Shaping an Antibody to Fit a DNA-Binding Protein

The surface covered here is a mixed one: helices and strands joined by short loops, dotted with arginines and acidic residues, with a few greasy side chains between them. It belongs to a DNA-binding protein from Pseudomonadota. The binder is an antibody Fv, with a heavy chain (HC) and a light chain (LC). Both the structures and the effects described here are computed; they are plausible, but no experiment has checked them.

Target sequence: MCQIFAGQDPENYSYVSRSIRLDGQVTSIRLEGLYWSVLDDVAQSQGFTTPEFISRLHREVMELRGAPQNFTSLLRSACLIYTDNRLATRLEDQRQLKAS

Starting antibody, the first parent sequence: VH: DVQLQESGPSLVKPSQTLSLTCSVTGDSITSRAWSWIRKFPGNRLEYMGYVDPDGDTYYNPSLKSRISITRDTSKNQYYLDLNSVTTEDTATYYCANSNADYWGQGTLVTVSA VL: DIVLTQSPATLSVTPGNSVSLSCRASQSVRRNLHWYQQKSHESPRLLIKYASTLVSGIPSRFRGRGRGTRFRLSINSVETEDFGMYFCQQLFDDEFTFGGGTKLEIK

Here is the predicted structure of the unmutated complex.
């Protein structure tokens, strides 16, 4: 048994819906709370609010691939990519500190 | 150093269009989303809308039919047009980046006959 | 629609004392809440991002906490430069609603 998983904050895996304008229409997007926390971090790192970031990402997907069939799946995937890249950045920063 | 400065008329007659300019220095207006925010007499703040790095806009639904935000990237400026104003549109108007790290000084616009 | 209710509307304090300002949301905004200060004749200044993150350059006597629907801004040992209006703002949805503000005044 892993206390990290079973003992986590229940809000991490509870559904949260946010109303965000996509393609001119207000859309309710439902994701688990942990994904929203990561999306807030992603948006902040790029200088956007979360609604702005998601609206921009949706538009970019529309331009690149046409209407997204599963936008919430794309958002979850983006969270994993961001988290993985953030870990790689922390490991590189640790190497830089040791080298100095 | 990012700096923003509002400019435009301080008095506008009812039913006219309120037009303001925000001049941005120290950053390109294509690098961020830029907002208009107003403060009414009585200290109530209202978010009006933004224009993003690609020129796409978002408007507060309460203003949607009356508001337009545009930009001129060659002048590094963005603009507010608010149509069909009434005395209830009297406020101090601020430009700001959307994360609100940087604000202009604000300009008081009075709508009066 | 998300409504933010700030209380008290006015708070009188002697410099050196500590205060706590309240912002309550009509529905959860998680941690998507910012705090601003606006002194007389100045533009708003961002103090706290995402409920609790202190903005660079803001004195450490300012502290934010809370999540969901209940948020507080604390000021330890209020200084004369701290008097003015304080606003909360939600960024959970794309209306970016502000609270009605709390006036912090001397006495």
């Amino acid at each position: 048994m892993c206390q990290i998983f079973a003992g986590q904050d229940p809000e991490n895996y509870s559904y949260v819906s946010r109303s965000i304008r996509l393609d001119g229409q207000v859309t309710s997007i439902r994701l688990e709370g942990l994904y929203w926390s990561v999306l807030d971090d992603v948006a902040q790192s790029q200088g956007f609010t979360t609604p702005e970031f998601i609206s921009r990402l949706h538009r970019e997907v529309m331009e690149l691939r046409g209407a997204p069939q599963n936008f919430t799946s794309l958002l979850r995937s983006a969270c994993l990519i961001y988290t993985d890249n953030r870990l790689a950045t922390r490991l590189e920063d640790q190497r830089q500190l040791k080298a100095s | 150093d990012v700096q923003l400065q509002e400019s435009g008329p301080s008095l506008v007659k009812p039913s006219q269009t309120l037009s303001l300019t925000c001049s941005v220095t120290g950053d390109s207006i294509t690098s961020r989303a830029w907002s208009w925010i107003r403060k009414f007499p009585g200290n109530r703040l209202e978010y009006m809308g933004y224009v993003d790095p690609d020129g796409d806009t978002y408007y507060n639904p309460s203003l949607k039919s009356r508001i337009s935000i545009t930009r001129d990237t060659s002048k590094n400026q963005y603009y507010l047009d608010l149509n069909s104003v009434t005395t209830e549109d009297t406020a101090t108007y601020y430009c700001a980046n959307s994360n609100a790290d940087y604000w202009g000084q604000g300009t008081l616009v009075t709508v009066s006959a | 629609d998300i409504v933010l209710t700030q209380s008290p509307a006015t708070l009188s304090v002697t410099p050196g004392n500590s205060v706590s300002l309240s912002c309550r949301a009509s529905q959860s905004v998680r941690r998507n809440l910012h705090w601003y200060q606006q002194k007389s004749h100045e533009s708003p200044r961002l103090l706290i991002k995402y409920a609790s993150t202190l903005v660079s350059g803001i004195p450490s006597r300012f502290r934010g906490r809370g999540r969901g629907t209940r948020f507080r801004l604390s000021i330890n040992s209020v200084e004369t430069e701290d008097f003015g209006m304080y606003f909360c703002q939600q960024l959970f949805d794309d209306e970016f609603t502000f609270g009605g503000g709390t006036k912090l005044e001397i006495k």

Residues are numbered sequentially along each chain. On the heavy chain, HC D52, D54 and D56 form salt bridges with target arginines R56 and R59, HC S98 hydrogen-bonds to target E52, and HC N99 reaches the loop at target G47 to T49. On the light chain, LC R30 and N32 meet the helix residues G33, S37 and D40, LC R67 pairs with D9 and E11, and LC L91, F92 and D94 lie along the strand from V16 to R21. LC F96 packs against T49 and P51. Each mutant below is compared with the parent sequence of the moment.

The first edit is HC N99P, and it is predicted to impair binding severely. In the parent sequence, the N99 side chain hydrogen-bonds to the backbone of target G47 and T49 and rests against G47 and F48. The model finds no dependable placement for P99. Proline has no amide side chain to make those bonds, which probably explains the drop. The parent sequence stays.

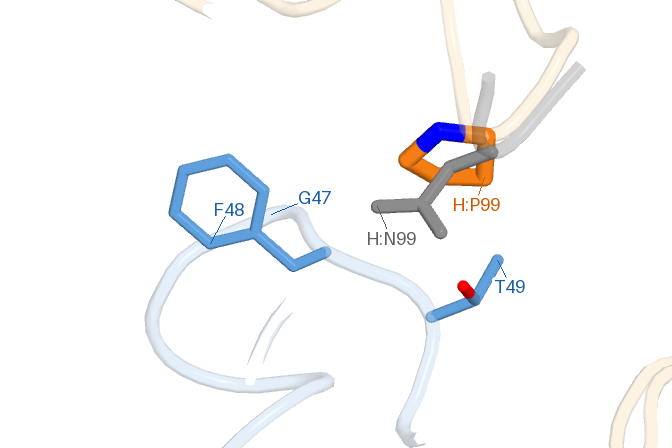
HC N99P laid onto the parent pose, with the old side chain in gray, the new one in orange and target residues G47, F48 and T49 in blue. The close-ups each come from a single predicted structure, whose polar contacts are dashed; some don't hold up in repeat predictions, and the text doesn't count them.

Next comes HC D56Y, a mutant more likely to bind, by the model. D56 forms a salt bridge with target R59 and packs on it; Y56 gives up the salt bridge but keeps the packing. A plausible reason is that a broad aromatic ring covers the arginine better, while HC D52 and D54 still supply negative charge nearby. Y56 joins the parent sequence.

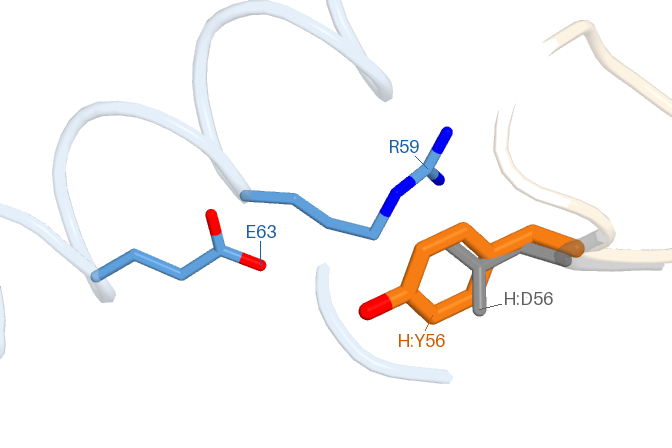
HC D56Y beside target residues R59 and E63.

With LC F92Y, predicted affinity falls. F92 packs on target V16, S17 and R18, and its backbone hydrogen-bonds to R18. Y92 keeps the backbone bond but packs only on R18, and LC R30 loses its packing on V16. The added hydroxyl may suit this partly greasy spot poorly. F92 stays.

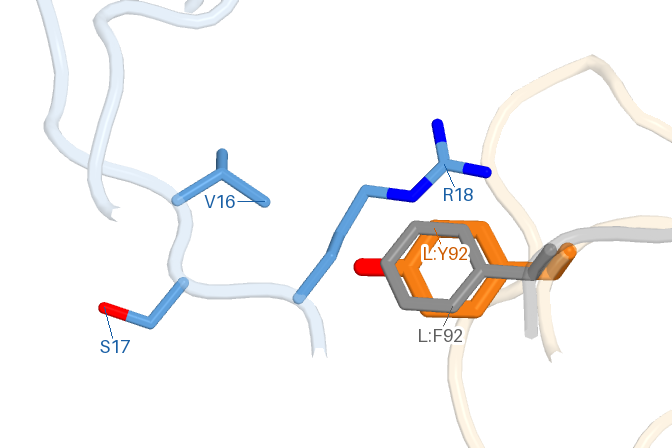
LC F92Y beside target residues V16, S17 and R18.

The mutant HC S98D/LC R30L/LC Y50W/LC F96Y is much less likely to bind, by the model, and none of the four new residues is placed reliably. At stake are the S98 bond to target E52, the R30 bonds to S37 and the backbone of G33, the Y50 packing on D40 and Q44, and the F96 packing on T49 and P51. S98D brings a negative charge toward the acidic E52, a likely handicap, but the edits cannot be separated. The parent sequence is unchanged.

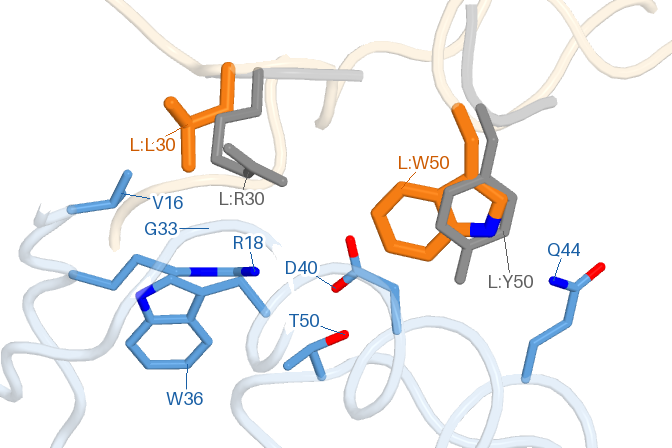
LC R30L and LC Y50W laid onto the parent pose, near target residues V16, R18, G33, W36, D40, Q44 and T50.

HC D52N/HC Y56K/HC S98D/LC N32P is predicted to weaken binding greatly. In the parent sequence, D52 now forms salt bridges with both R56 and R59, Y56 packs on R59, S98 bonds to E52, and LC N32 bonds to D40. No new residue has a trustworthy position. D52N removes a negative charge facing two arginines and Y56K adds a positive one, so charge may be part of the problem, though no edit is isolated. None is kept.

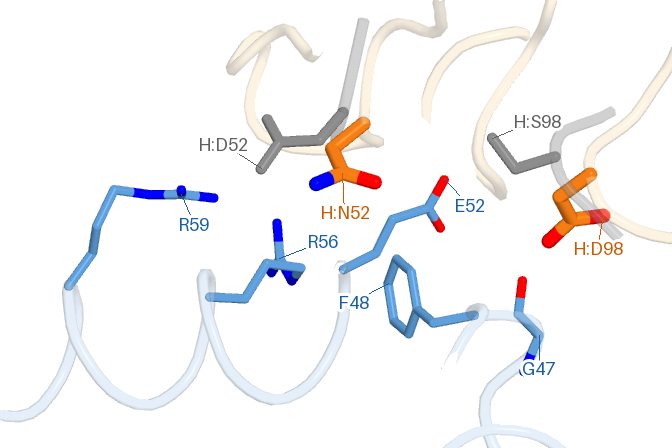
HC D52N and HC S98D laid onto the parent pose, near target residues G47, F48, E52, R56 and R59.

For HC D54E/HC Y56N/LC N32Y, predicted affinity falls steeply. D54 holds a salt bridge with target R56, Y56 packs on R59, and LC N32 hydrogen-bonds to D40; the model cannot place their replacements with confidence. Y56N gives up an aromatic ring and N32Y puts a much larger side chain beside D40. Either could contribute, but the result belongs to the set. The parent sequence holds.

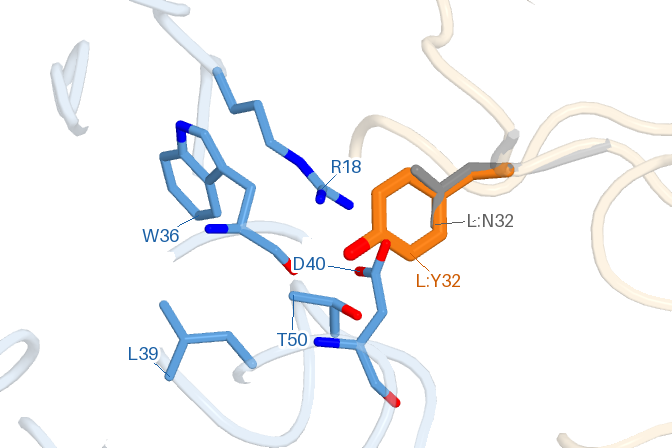
LC N32Y laid onto the parent pose, near target residues R18, W36, L39, D40 and T50.

HC Y56W leaves predicted affinity essentially unchanged. Tyrosine and tryptophan both pack on target R59, which suggests that an aromatic surface matters more here than the exact ring. Y56 remains in the parent sequence.

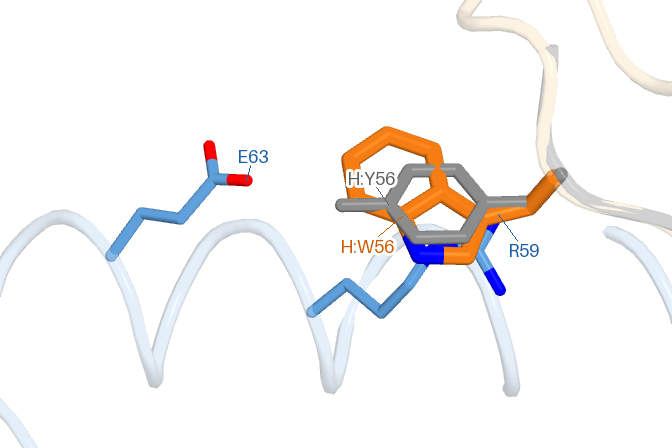
HC Y56W beside target residues R59 and E63.

The mutant HC R32Y/HC Y50F/HC Y56T/HC S98E is predicted to diminish binding drastically. R32 only grazes G47 and F48, whereas Y50 packs on E52, Y56 packs on R59 and S98 bonds to E52. All four replacements lack a settled pose. S98E would set acid against acid at E52, and Y56T loses the ring over R59; both are suspects, neither is proven. Nothing carries forward.

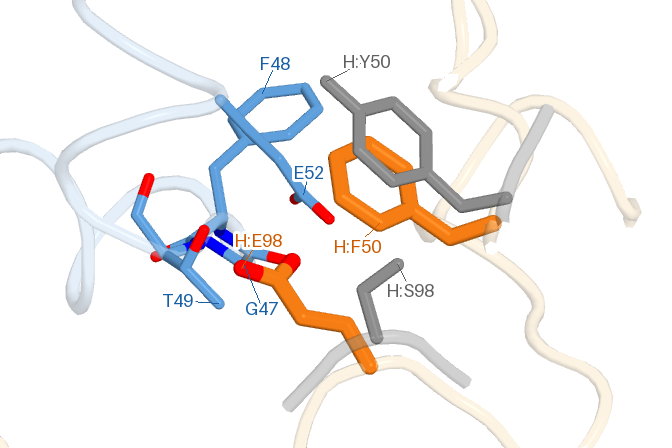
HC S98E and HC Y50F laid onto the parent pose, near target residues G47, F48, T49 and E52.

HC D52N/HC S98Y/HC N99V/LC F96W is also far less likely to bind, by the model. The edits touch the D52 salt bridges to R56 and R59, the S98 bond to E52, the N99 contacts with G47 and F48, and the F96 packing on T49 and P51. Again, the new side chains cannot be located reliably. N99V, like proline before it, lacks the amide that bonds to the target's backbone, but the blame cannot be divided. The parent sequence stands.

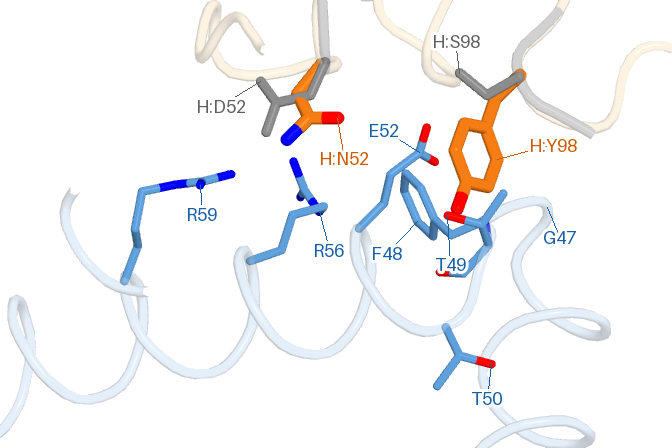
HC D52N and HC S98Y laid onto the parent pose, near target residues G47, F48, T49, T50, E52, R56 and R59.

LC R30G is predicted to impair binding. R30 packs on target V16 and G33 and hydrogen-bonds to S37 and to the backbone of G33. G30 keeps no stable contact, and the nearby LC N32 loses its bond to D40. Glycine has no side chain with which to replace any of this, the likeliest reason for the decline. R30 stays.

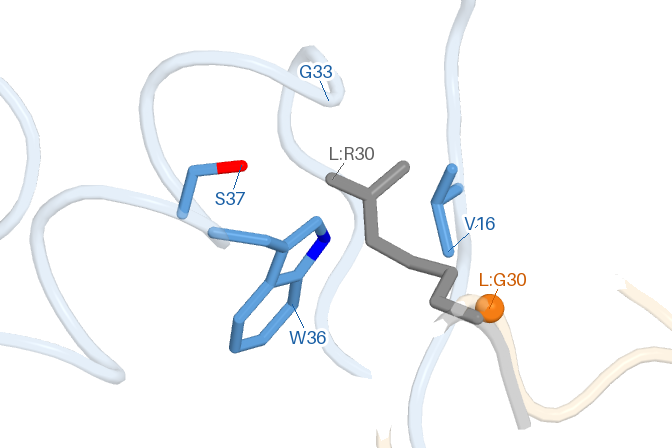
LC R30G beside target residues V16, G33, W36 and S37.

HC Y56H/HC Y58D/LC E95P is predicted to strengthen binding. H56 still packs on R59 and adds a hydrogen bond to it. D58 keeps the packing of Y58 on target R21 and adds a salt bridge, a natural match of opposite charges. LC P95 touches nothing steadily, as E95 did before it, but its neighbors D93 and D94 gain hydrogen bonds to S19. How much each edit contributes is unknown. All three enter the parent sequence.

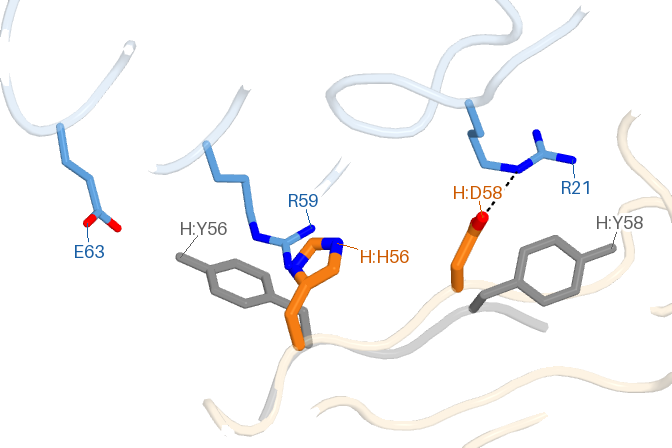
HC Y56H and HC Y58D beside target residues R21, R59 and E63.

HC H56Y/LC L91I/LC D93V/LC D94E is predicted to boost binding further. The contacts do not make this obvious. Y56 packs on R59 without the histidine's hydrogen bond, I91 loses the backbone bond to R18, and the D93 and D94 bonds to the strand disappear. In exchange, V93 packs on R18 and E94 on P51, although E94 sits near the like-charged E52. Elsewhere, HC R32 now packs on G47, LC K49 packs on Q44, and HC N99 bonds to the backbone of Q44 instead of G47. The gain belongs to the group, and all four edits are carried forward.

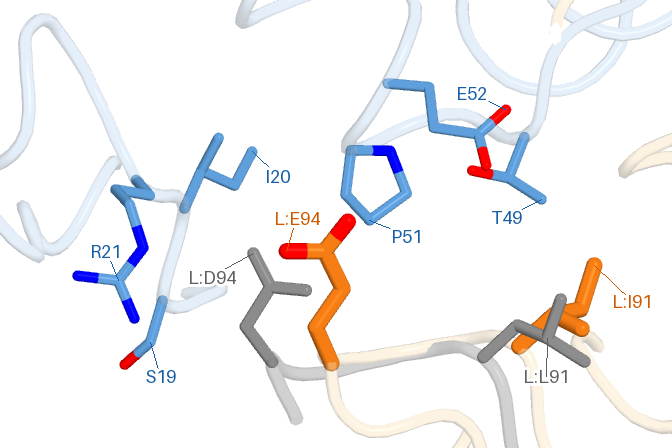
LC D94E and LC L91I beside target residues S19, I20, R21, T49, P51 and E52.

With LC F92Q, predicted affinity drops sharply. F92 packs on target V16 and R18, with its backbone bonded to R18; Q92 has no reliable placement. Glutamine is polar and has no aromatic ring, so it probably cannot replace that packing. F92 is retained.

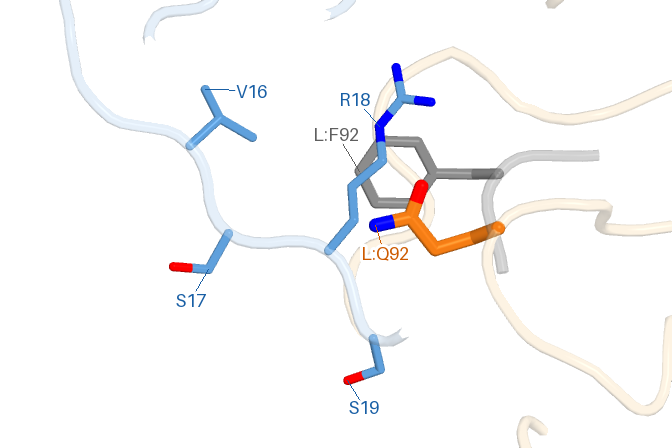
LC F92Q beside target residues V16, S17, R18 and S19.

HC R32H/HC Y50V/LC Y50F/LC F96Y is predicted to weaken binding severely, even though most of the new residues can be placed. HC H32 loses the contact with G47, and HC V50 hardly reaches E52, where the larger tyrosine packed. LC F50 keeps its packing on D40 and Q44. LC Y96 gains a hydrogen bond to T49 but loses P51, while HC N99 no longer packs on F48 nor LC E94 on P51. Lost packing may explain the fall, but not which edit causes it. The parent sequence remains.

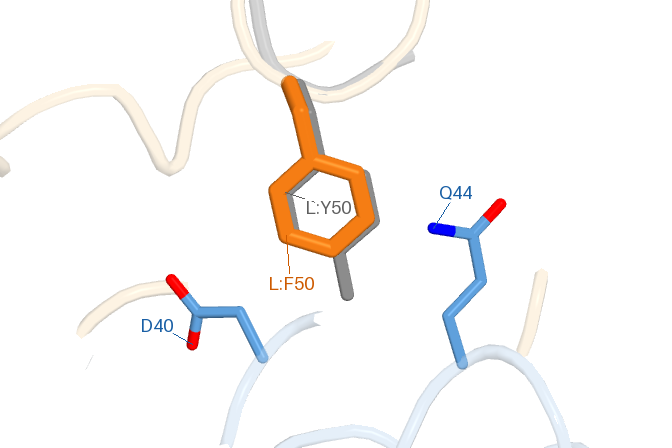
LC Y50F beside target residues D40 and Q44.

LC N32G is much less likely to bind, by the model. N32 hydrogen-bonds to target D40, and G32 has no dependable pose. Without a side chain, glycine cannot make that bond, which probably accounts for much of the loss. N32 stays.

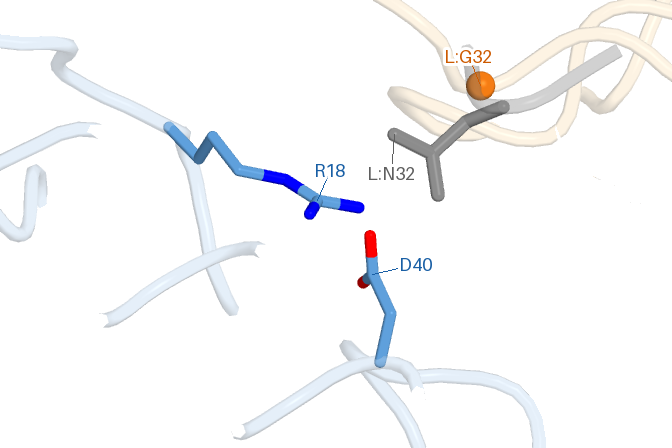
LC N32G beside target residues R18 and D40.

LC R31N makes no real difference to predicted binding. R31 has no steady contact, and N31 only brushes D40. The salt bridge between LC R67 and D9 disappears, yet the prediction hardly moves. R31 is kept.

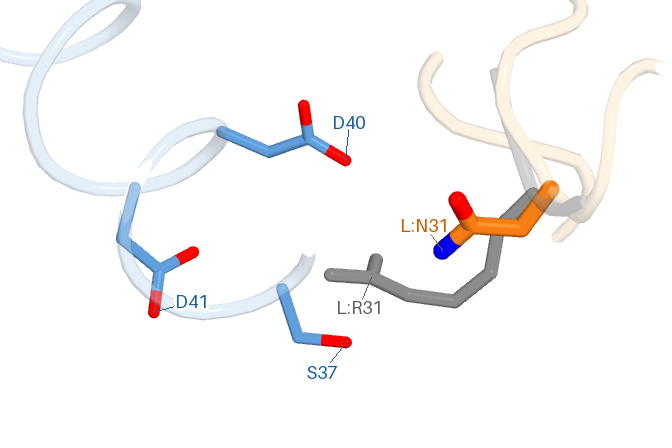
LC R31N beside target residues S37, D40 and D41.

HC D52E is predicted to diminish binding drastically. D52 forms salt bridges with R56 and R59, while E52 on the heavy chain cannot be placed with confidence. The charge is the same, so the longer side chain is the likely difficulty. D52 stays.

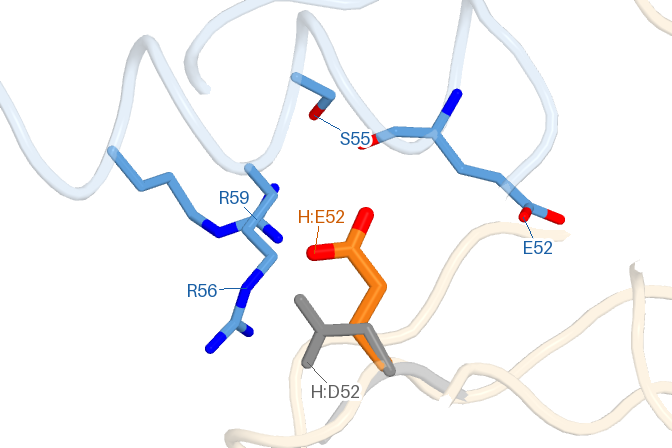
HC D52E laid onto the parent pose, near target residues E52, S55, R56 and R59.

The best design overall is therefore the parent sequence that has stood since the HC H56Y/LC L91I/LC D93V/LC D94E mutant. Its predicted binding is far better than that of the starting antibody, from which it differs by HC D56Y and Y58D and LC L91I, D93V, D94E and E95P.

Best design: VH: DVQLQESGPSLVKPSQTLSLTCSVTGDSITSRAWSWIRKFPGNRLEYMGYVDPDGYTDYNPSLKSRISITRDTSKNQYYLDLNSVTTEDTATYYCANSNADYWGQGTLVTVSA VL: DIVLTQSPATLSVTPGNSVSLSCRASQSVRRNLHWYQQKSHESPRLLIKYASTLVSGIPSRFRGRGRGTRFRLSINSVETEDFGMYFCQQIFVEPFTFGGGTKLEIK

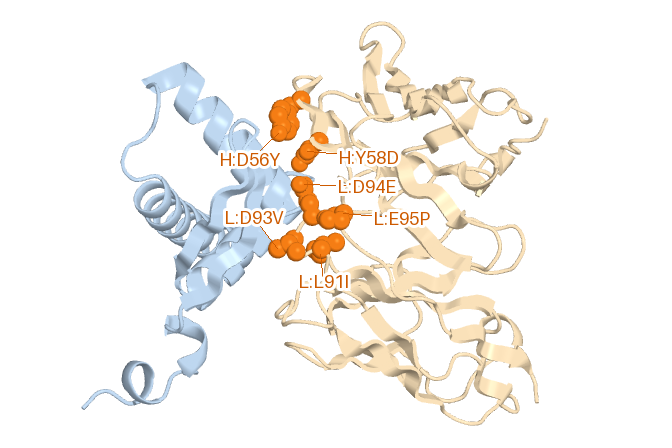
The whole complex, with the target in pale blue, the antibody in pale orange and the side chains that differ from the start shown as orange spheres.

What does this target want from a binder? The predictions favor a short acid at HC 52 facing R56 and R59, since even glutamate fails there. They favor an aromatic at HC 56 over R59, with tyrosine and tryptophan about equal, and asparagine at HC 99 for the loop around G47. On the light chain they favor arginine at 30, asparagine at 32 opposite D40, and phenylalanine at 92, where tyrosine is worse and glutamine much worse. Aspartate at HC 58, facing R21, looks promising but was tested only alongside other edits. The same doubt covers HC S98 and LC F96, whose replacements appear only in failing groups. Things to avoid are proline at HC 99, glycine at LC 30 or 32 and, more tentatively, an added acid at HC 98 near E52.